Side-chain changes in a minibinder against a bacterial transporter

The target is a bacterial transporter, possibly just one domain of it.

Target sequence: MTDPLHGVTLQTIVERLADEYGWEGLAQRVPVRCFQYDPSVQSSLKFLRKTPWARARVEALYVDLVTR

Starting binder sequence: SEEETLNNSVDFLTEMSEQVPKIDDPELKKKAKEFDKVVKQLKKARKKGDLDEIRKLMRDNFKVHSDLNDLYEKKLDELEKANQ

This is the structural model for those sequences.
Amino acid sequence: MTDPLHGVTLQTIVERLADEYGWEGLAQRVPVRCFQYDPSVQSSLKFLRKTPWARARVEALYVDLVTR
Amino acid sequence: SEEETLNNSVDFLTEMSEQVPKIDDPELKKKAKEFDKVVKQLKKARKKGDLDEIRKLMRDNFKVHSDLNDLYEKKLDELEKANQ
């Protein structure tokens, strides 16, 4: 099975999810501060880089999105 | 779908309750234990397929979750600064 995360940056993942769901929709699915309050791609990357378990959850949402 | 959204949220909150207390901080562990009680109720409601109960639990326990989020981000920031 082809890995849908291969060659995909975390920045691209966050941008695609925010474009698809909006920051509000993303926050409803993954209720973290960086999606709830003054969200931005950069603040999201800062949090996700230091929180591998949350990054994995966000990556799973992306995989669901692109494999539909 | 709203069901998919709520299921994603419950999955995330479940993992949050397991991961946050791995930071060795007594204040964080105490708040996470309080939050774990909410997660247990959420998992019961999901098992019953009761989406209305899931919504109610999230609404009624918003402050417990918000306080945990704030504390976790604070402790992560403190750890980051200590390593600079």

All structures and binding outcomes described here were predicted by computation, and none was measured.

The first mutant changed tyrosine 72 to threonine in the binder's third helix, and it was far inferior to the starting design by the score. Tyr72 had rested against the target's Phe47, Thr51 and Trp53 and formed a hydrogen bond with Trp53. With threonine, no reliable bound structure emerged. A short, branched side chain probably could not span the surface that the ring had covered.

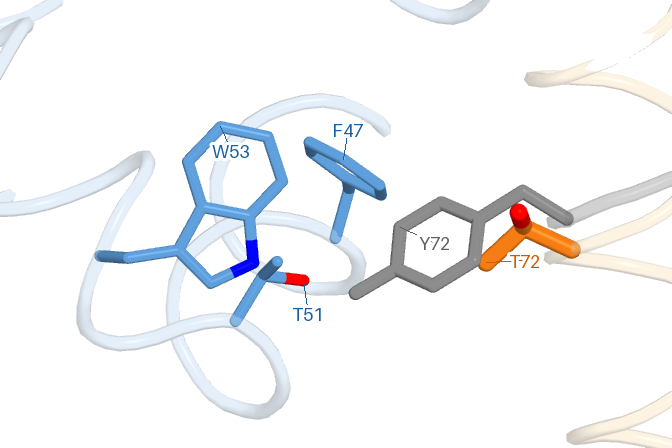
Tyrosine 72 to threonine, laid onto the earlier pose near target Phe47, Thr51 and Trp53, with the old side chain gray, the new one orange and target residues blue. Here and below, any dashes link polar atoms that lie close in one sampled model; the discussion ignores those that don't recur across predictions.

Changing glutamate 73 to proline, one position along, was predicted to diminish binding sharply. Glu73 had lain against the target's Phe47, whereas the mutant could not be placed with confidence. Proline lacks the backbone hydrogen that a helix needs, so it may have distorted the binder right beside Tyr72.

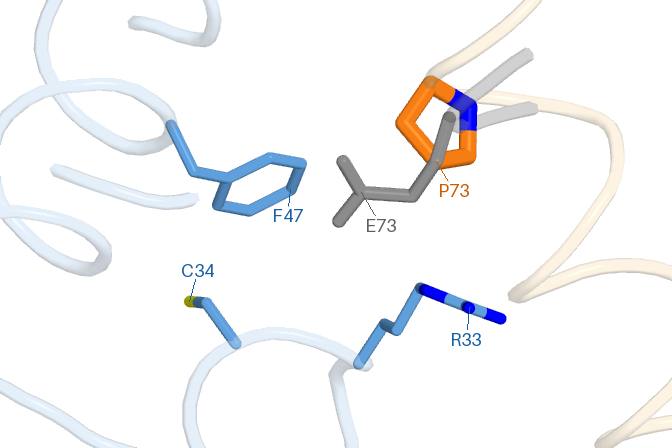
Glutamate 73 to proline, laid onto the earlier pose, with target Arg33, Cys34 and Phe47.

The mutant with tyrosine 72 to serine underperformed badly in silico. Again no dependable pose replaced the one in which tyrosine met the target's Phe47, Thr51 and Trp53. Serine and threonine both keep a hydroxyl, which suggests that this group was of little use without a ring to carry it out to the target.

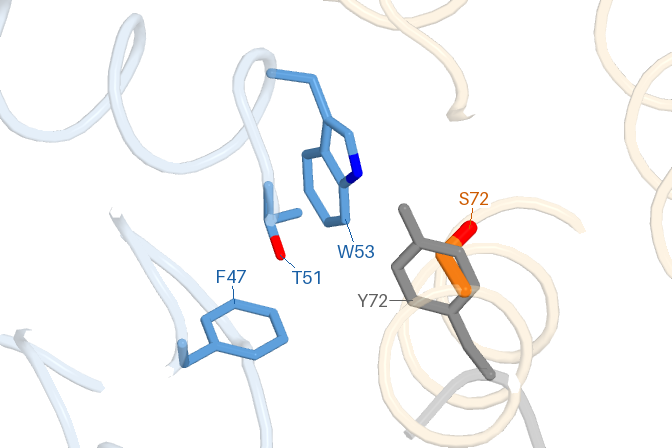
Tyrosine 72 to serine, with target Phe47, Thr51 and Trp53.

In the binder's first helix, changing phenylalanine 12 to leucine was predicted to destabilize the complex greatly. Phe12 had nestled among the target's Val30, Pro31, Val32, Trp53, Ala54 and Arg57, and the leucine version had no trustworthy docked structure. Leucine is also hydrophobic, so the size and flat shape of the ring seemed to matter as well.

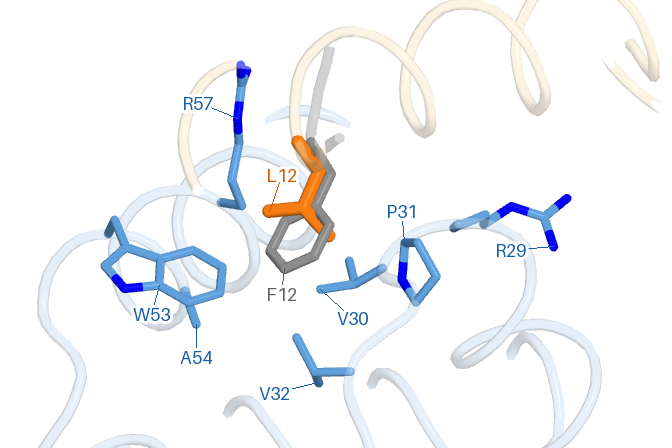
Phenylalanine 12 to leucine, with target residues including Val30, Pro31, Val32, Trp53 and Arg57.

The next mutant combined phenylalanine 12 to tyrosine, glutamate 15 to lysine and glutamine 19 to phenylalanine, and was much inferior by the score. All three original residues had touched the target's Trp53, and Glu15 had formed a salt bridge with its Arg57. The mutant's placement was uncertain. A hydroxyl in a largely nonpolar pocket, a positive charge facing arginine and extra bulk at position 19 were all plausible liabilities, but their effects could not be separated.

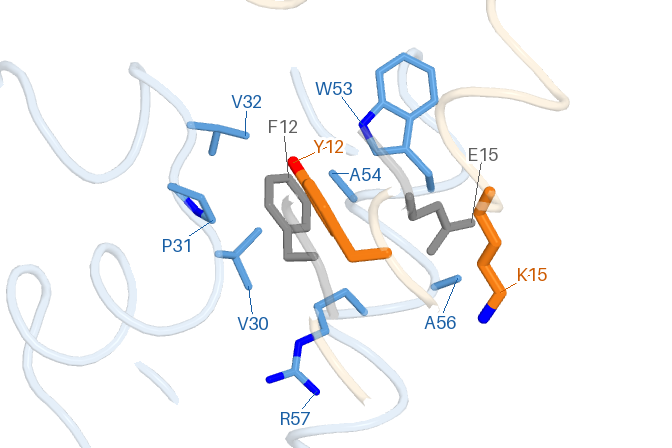
Phenylalanine 12 to tyrosine and glutamate 15 to lysine, with target residues including Pro31, Trp53 and Arg57.

Changing glutamine 19 to glutamate, in the first helix, was predicted to boost binding, and this mutant replaced the starting design as the current lead. Both side chains leaned on the target's Trp53, so the contacts did not explain the gain. Glutamate keeps glutamine's length while adding a negative charge, which may have suited a target face rich in arginine and lysine.

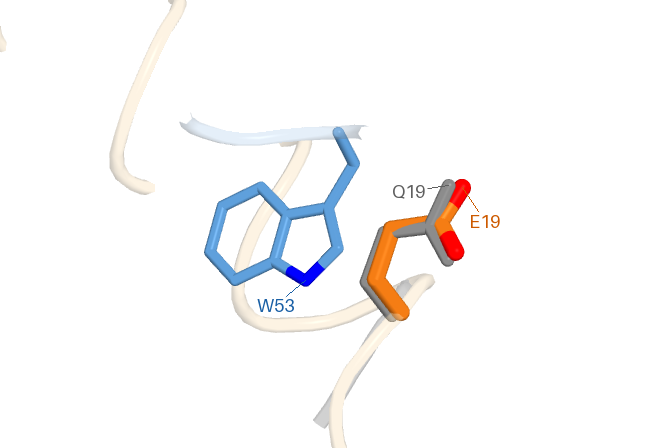
Glutamine 19 to glutamate, with target Trp53.

With asparagine 8 changed to aspartate, the binder performed about the same in silico as the current lead, and the change was not kept. This first-helix residue had touched the target's Arg29. Aspartate held that contact, added a salt bridge to the same arginine and reached Leu61. Exposed salt bridges often gain little because both charges must give up water, which could explain the even result.

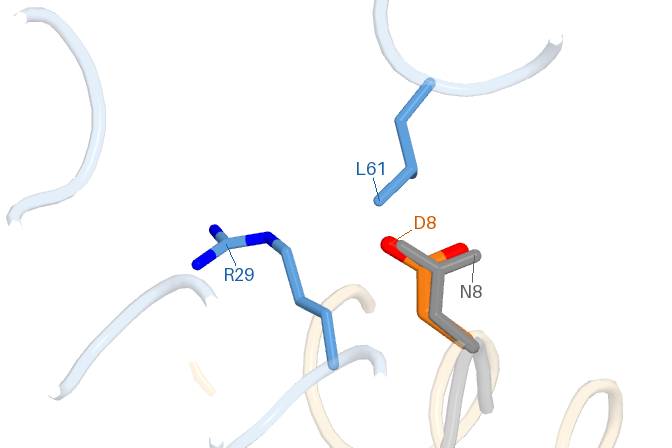
Asparagine 8 to aspartate, with target Arg29 and Leu61.

Changing glutamate 15 to phenylalanine gave a mutant that underperformed the current lead in silico. From the first helix, Glu15 had lain along the target's Trp53 while pairing with the charge of Arg57. Phenylalanine still met Arg57, but lost both the salt bridge and the tryptophan contact. The ring was apparently a poor trade for a side chain that served both neighbors.

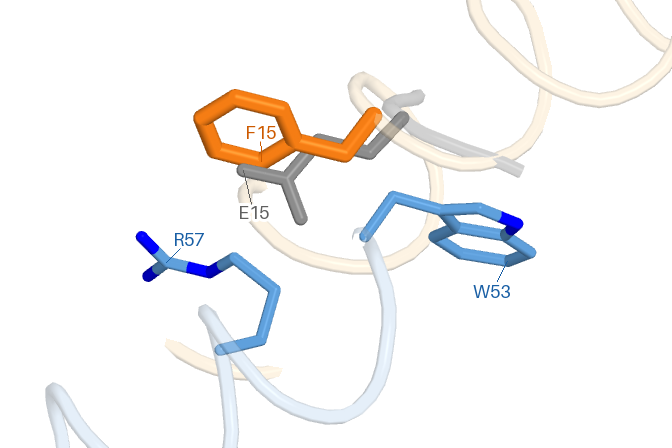
Glutamate 15 to phenylalanine, with target Trp53 and Arg57.

A change of glutamate 73 to methionine was predicted to diminish binding. In the current lead, Glu73 touched the target's Arg33 as well as Phe47, whereas methionine kept only Phe47. The binder's Asn69 also lost its hydrogen bond to the backbone of target Pro31. An acidic side chain may have fitted better beside the arginine and helped to hold the third helix in position.

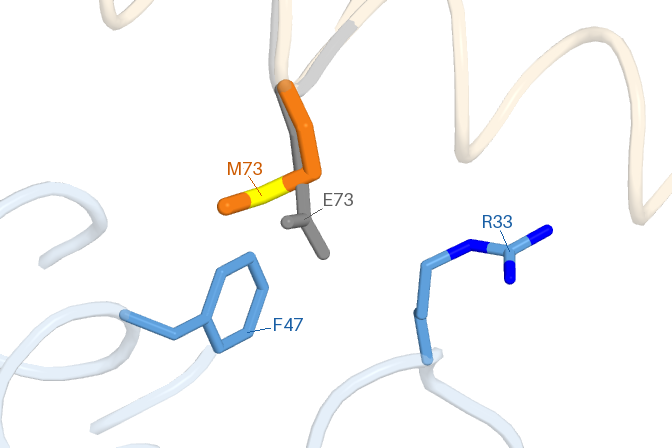
Glutamate 73 to methionine, with target Arg33 and Phe47.

Changing asparagine 69 to glutamine, in the third helix, was superior by the score and was carried into the current lead alongside Glu19. Asparagine had touched the target's Arg33 and bonded to the backbone of Pro31. Glutamine gave up that bond, but settled against Val32 and Arg33 and formed hydrogen bonds to the Arg33 backbone and to Gln36. The binder's Ser66 gained hydrogen bonds to Arg33 too. One extra carbon probably let the amide reach better partners along this target loop and the adjoining helix.

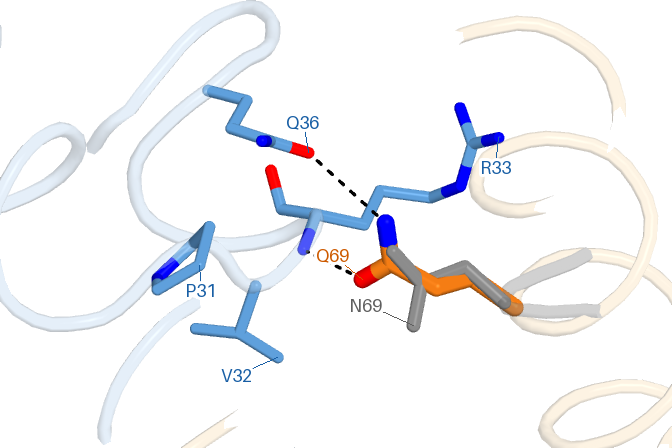
Asparagine 69 to glutamine, with target Pro31, Val32, Arg33 and Gln36.

Together, serine 9 to aspartate, glutamate 15 to arginine and glutamate 73 to tyrosine were predicted to destabilize the complex severely. Ser9, in the first helix, had touched the target's Pro31 and bonded to the backbones of Gln28 and Arg29, while aspartate only grazed Gln28 and Arg57. Arg15 stayed on Trp53 without the salt bridge to Arg57. Tyr73 kept Phe47, added Arg33 and Cys34, and bonded to the Cys34 backbone. The binder's Thr5 lost its hold on Gln28 and Arg29. New contacts elsewhere, including a salt bridge from binder Asp77 to target Lys46, suggested a shifted pose, though no single change could be blamed.

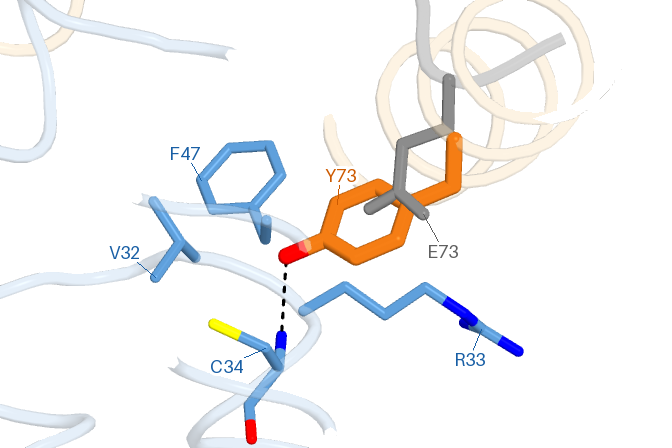
Glutamate 73 to tyrosine, with target Val32, Arg33, Cys34 and Phe47.

The mutant carrying phenylalanine 12 to lysine fell far below the current lead by the score. It yielded no convincing complex. Lysine removed the ring from the pocket between the target's Val30, Pro31, Val32 and Trp53, and would have brought a positive charge into mostly nonpolar surroundings near Arg57. As with leucine, losing the ring's close fit was a likely cause.

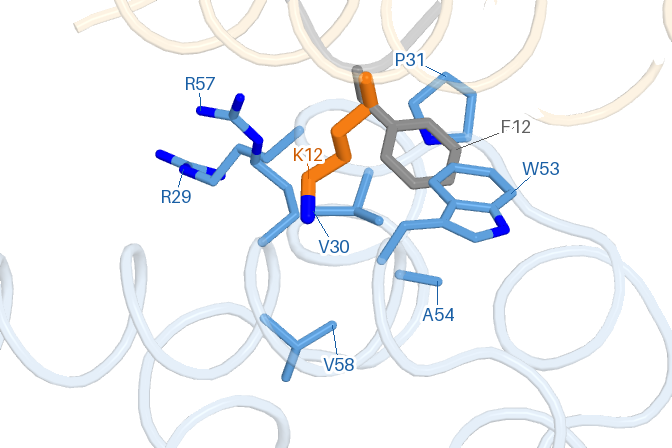
Phenylalanine 12 to lysine, laid onto the earlier pose, with target residues including Val30, Pro31, Trp53 and Arg57.

Changing glutamine 69 to methionine was predicted to diminish binding greatly. Methionine touched the target's Val32 and Phe47, but the hydrogen bonds to the Arg33 backbone and Gln36 were gone. The binder also lost the bond from its Ser66 backbone to Arg33 and the contact between Tyr72 and Phe47. Since methionine has a similar reach, glutamine's advantage seemed to depend on its amide as well as its length.

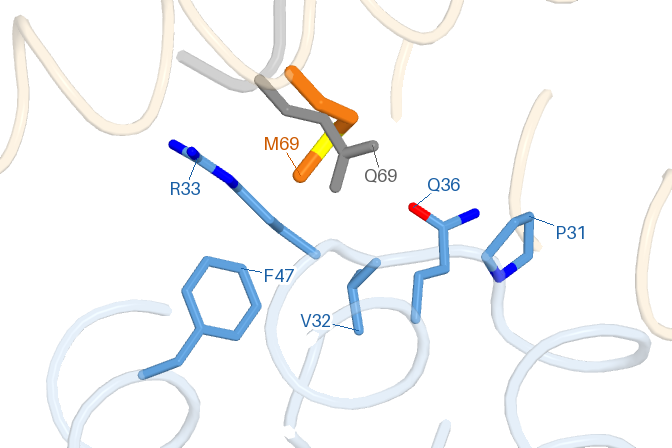
Glutamine 69 to methionine, with target Pro31, Val32, Arg33, Gln36 and Phe47.

With glutamate 19 changed to aspartate, the design underperformed by a wide margin in silico. Aspartate still touched the target's Trp53, but the binder's Glu15 no longer did, and the hydrogen bonds from Ser9 to the Gln28 backbone and from the Ser66 backbone to Arg33 disappeared. Negative charge alone was evidently not enough. Aspartate is shorter and less favorable in helices, and may have unsettled the seating of the first helix.

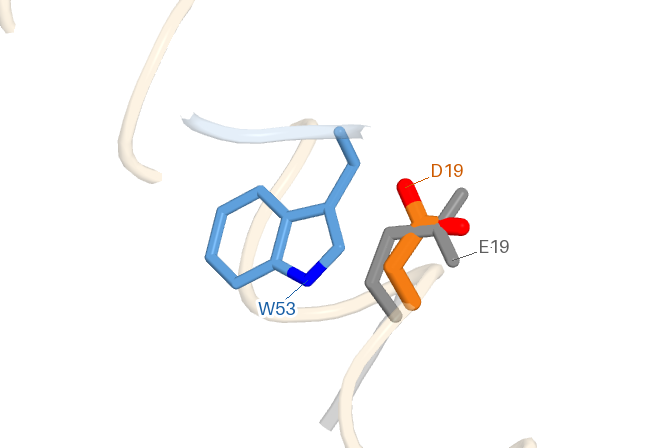
Glutamate 19 to aspartate, with target Trp53.

A change of tyrosine 72 to asparagine was predicted to destabilize the complex markedly. Asparagine only brushed the target's Trp53, giving up tyrosine's hydrogen bond and its contacts with Phe47 and Thr51. The binder's Val20 came up against Trp53, but Glu15 left it, and both Gln69 and Ser66 lost a hydrogen bond. Like threonine and serine, asparagine was probably too small to fill this space.

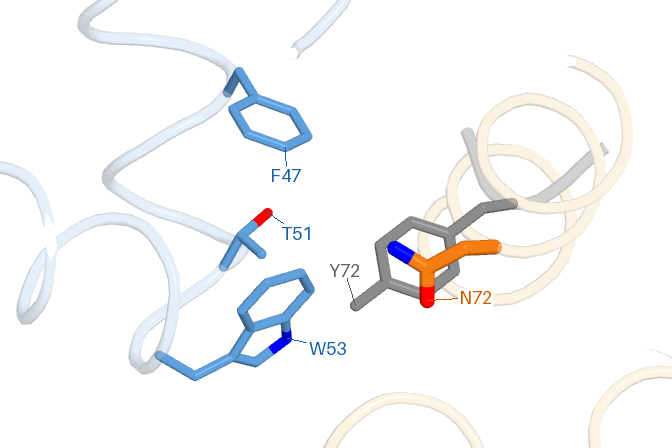
Tyrosine 72 to asparagine, with target Phe47, Thr51 and Trp53.

Changing methionine 16 to valine, in the first helix, was inferior by the score. Both residues touched the target's Trp53, but the binder's His65 lost its hydrogen bond to the Pro31 backbone and Tyr72 came away from Phe47. Valine is short and branches right next to the backbone, so it may have supported the neighboring third helix less well.

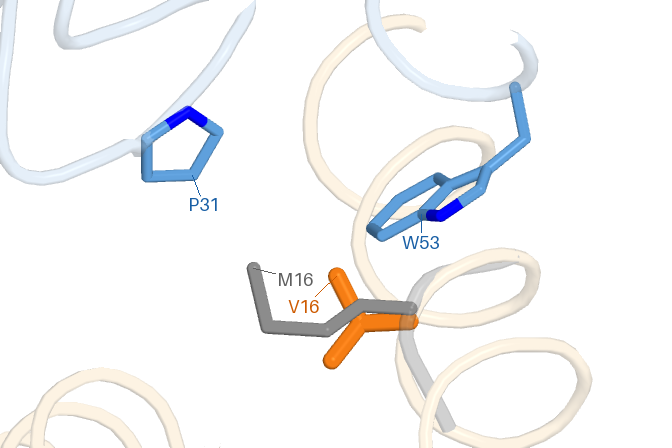
Methionine 16 to valine, with target Pro31 and Trp53.

Three first-helix changes, aspartate 11 to glutamate, methionine 16 to histidine and glutamate 19 to glutamine, together underperformed heavily in silico. Asp11 had only skimmed the target's Arg57, while Met16 and Glu19 had both met Trp53. No credible pose was found for the mutant. It undid the earlier gain at position 19 and put a polar ring at a hydrophobic position, but the share of each change remained unknown.

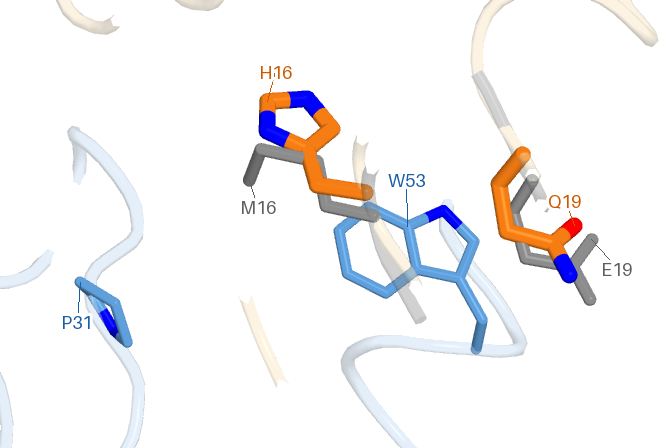
Methionine 16 to histidine and glutamate 19 to glutamine, with target Pro31 and Trp53.

Another first-helix set, asparagine 8 to leucine, serine 9 to alanine and methionine 16 to leucine, was predicted to stabilize the complex and became the current lead. Leu8 kept the contact with the target's Arg29, and Leu16 kept that with Trp53. Ala9 lost serine's hydrogen bond to the Gln28 backbone, but still touched Pro31 and bonded backbone to backbone with Arg29. The binder's Phe12 lost contact with Ala54, and Ser66 lost its bonds to Arg33, so the contacts did not account for the gain. Leucine and alanine both favor helices and may have steadied this one, though none of the three changes was tested alone.

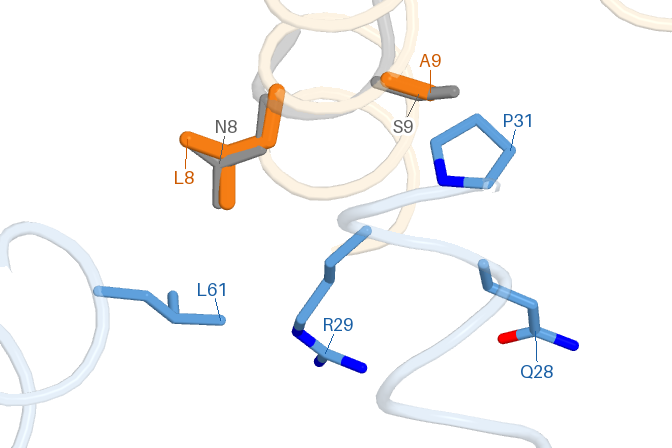
Serine 9 to alanine and asparagine 8 to leucine, with target Gln28, Arg29, Pro31 and Leu61.

That mutant was the best overall, far superior to the starting design by the score and with a confidently modelled interface. It carried the new residues Leu8, Ala9, Leu16, Glu19 and Gln69.

Final binder sequence: SEEETLNLAVDFLTELSEEVPKIDDPELKKKAKEFDKVVKQLKKARKKGDLDEIRKLMRDNFKVHSDLQDLYEKKLDELEKANQ

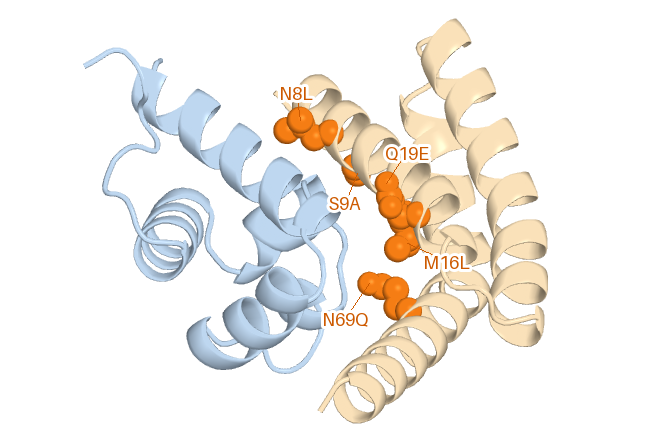
The whole final complex, with the target pale blue, the binder pale orange and side chains that differ from the start as orange spheres.

For this target, the predictions favored two aromatic anchors on the binder: phenylalanine at 12, between the target's Val30 to Val32 loop and Trp53, and tyrosine at 72, against Phe47 and Thr51 with a hydrogen bond to Trp53. Around Trp53 they preferred a longer hydrophobic side chain at 16, methionine or leucine, and glutamates at 15 and 19, with Glu15 pairing with Arg57. Position 69 did best with glutamine, whose amide reached the target's Arg33 backbone and Gln36, and position 73 with glutamate beside Arg33 and Phe47. Leucine at 8 and alanine at 9 were favored as part of a set with Leu16. The binder's Asp70, Asp77 and Glu80 also formed modelled salt bridges with target Arg33 or Lys50, but were never varied.

The predictions argued against smaller or nonaromatic residues at either anchor, proline at 73, shorter side chains at 16 and 19, and hydrophobic replacements for the polar residues at 15, 69 and 73. Positive charge at 15, opposite the target's Arg57, also looked unfavorable, although it was only tried alongside other changes.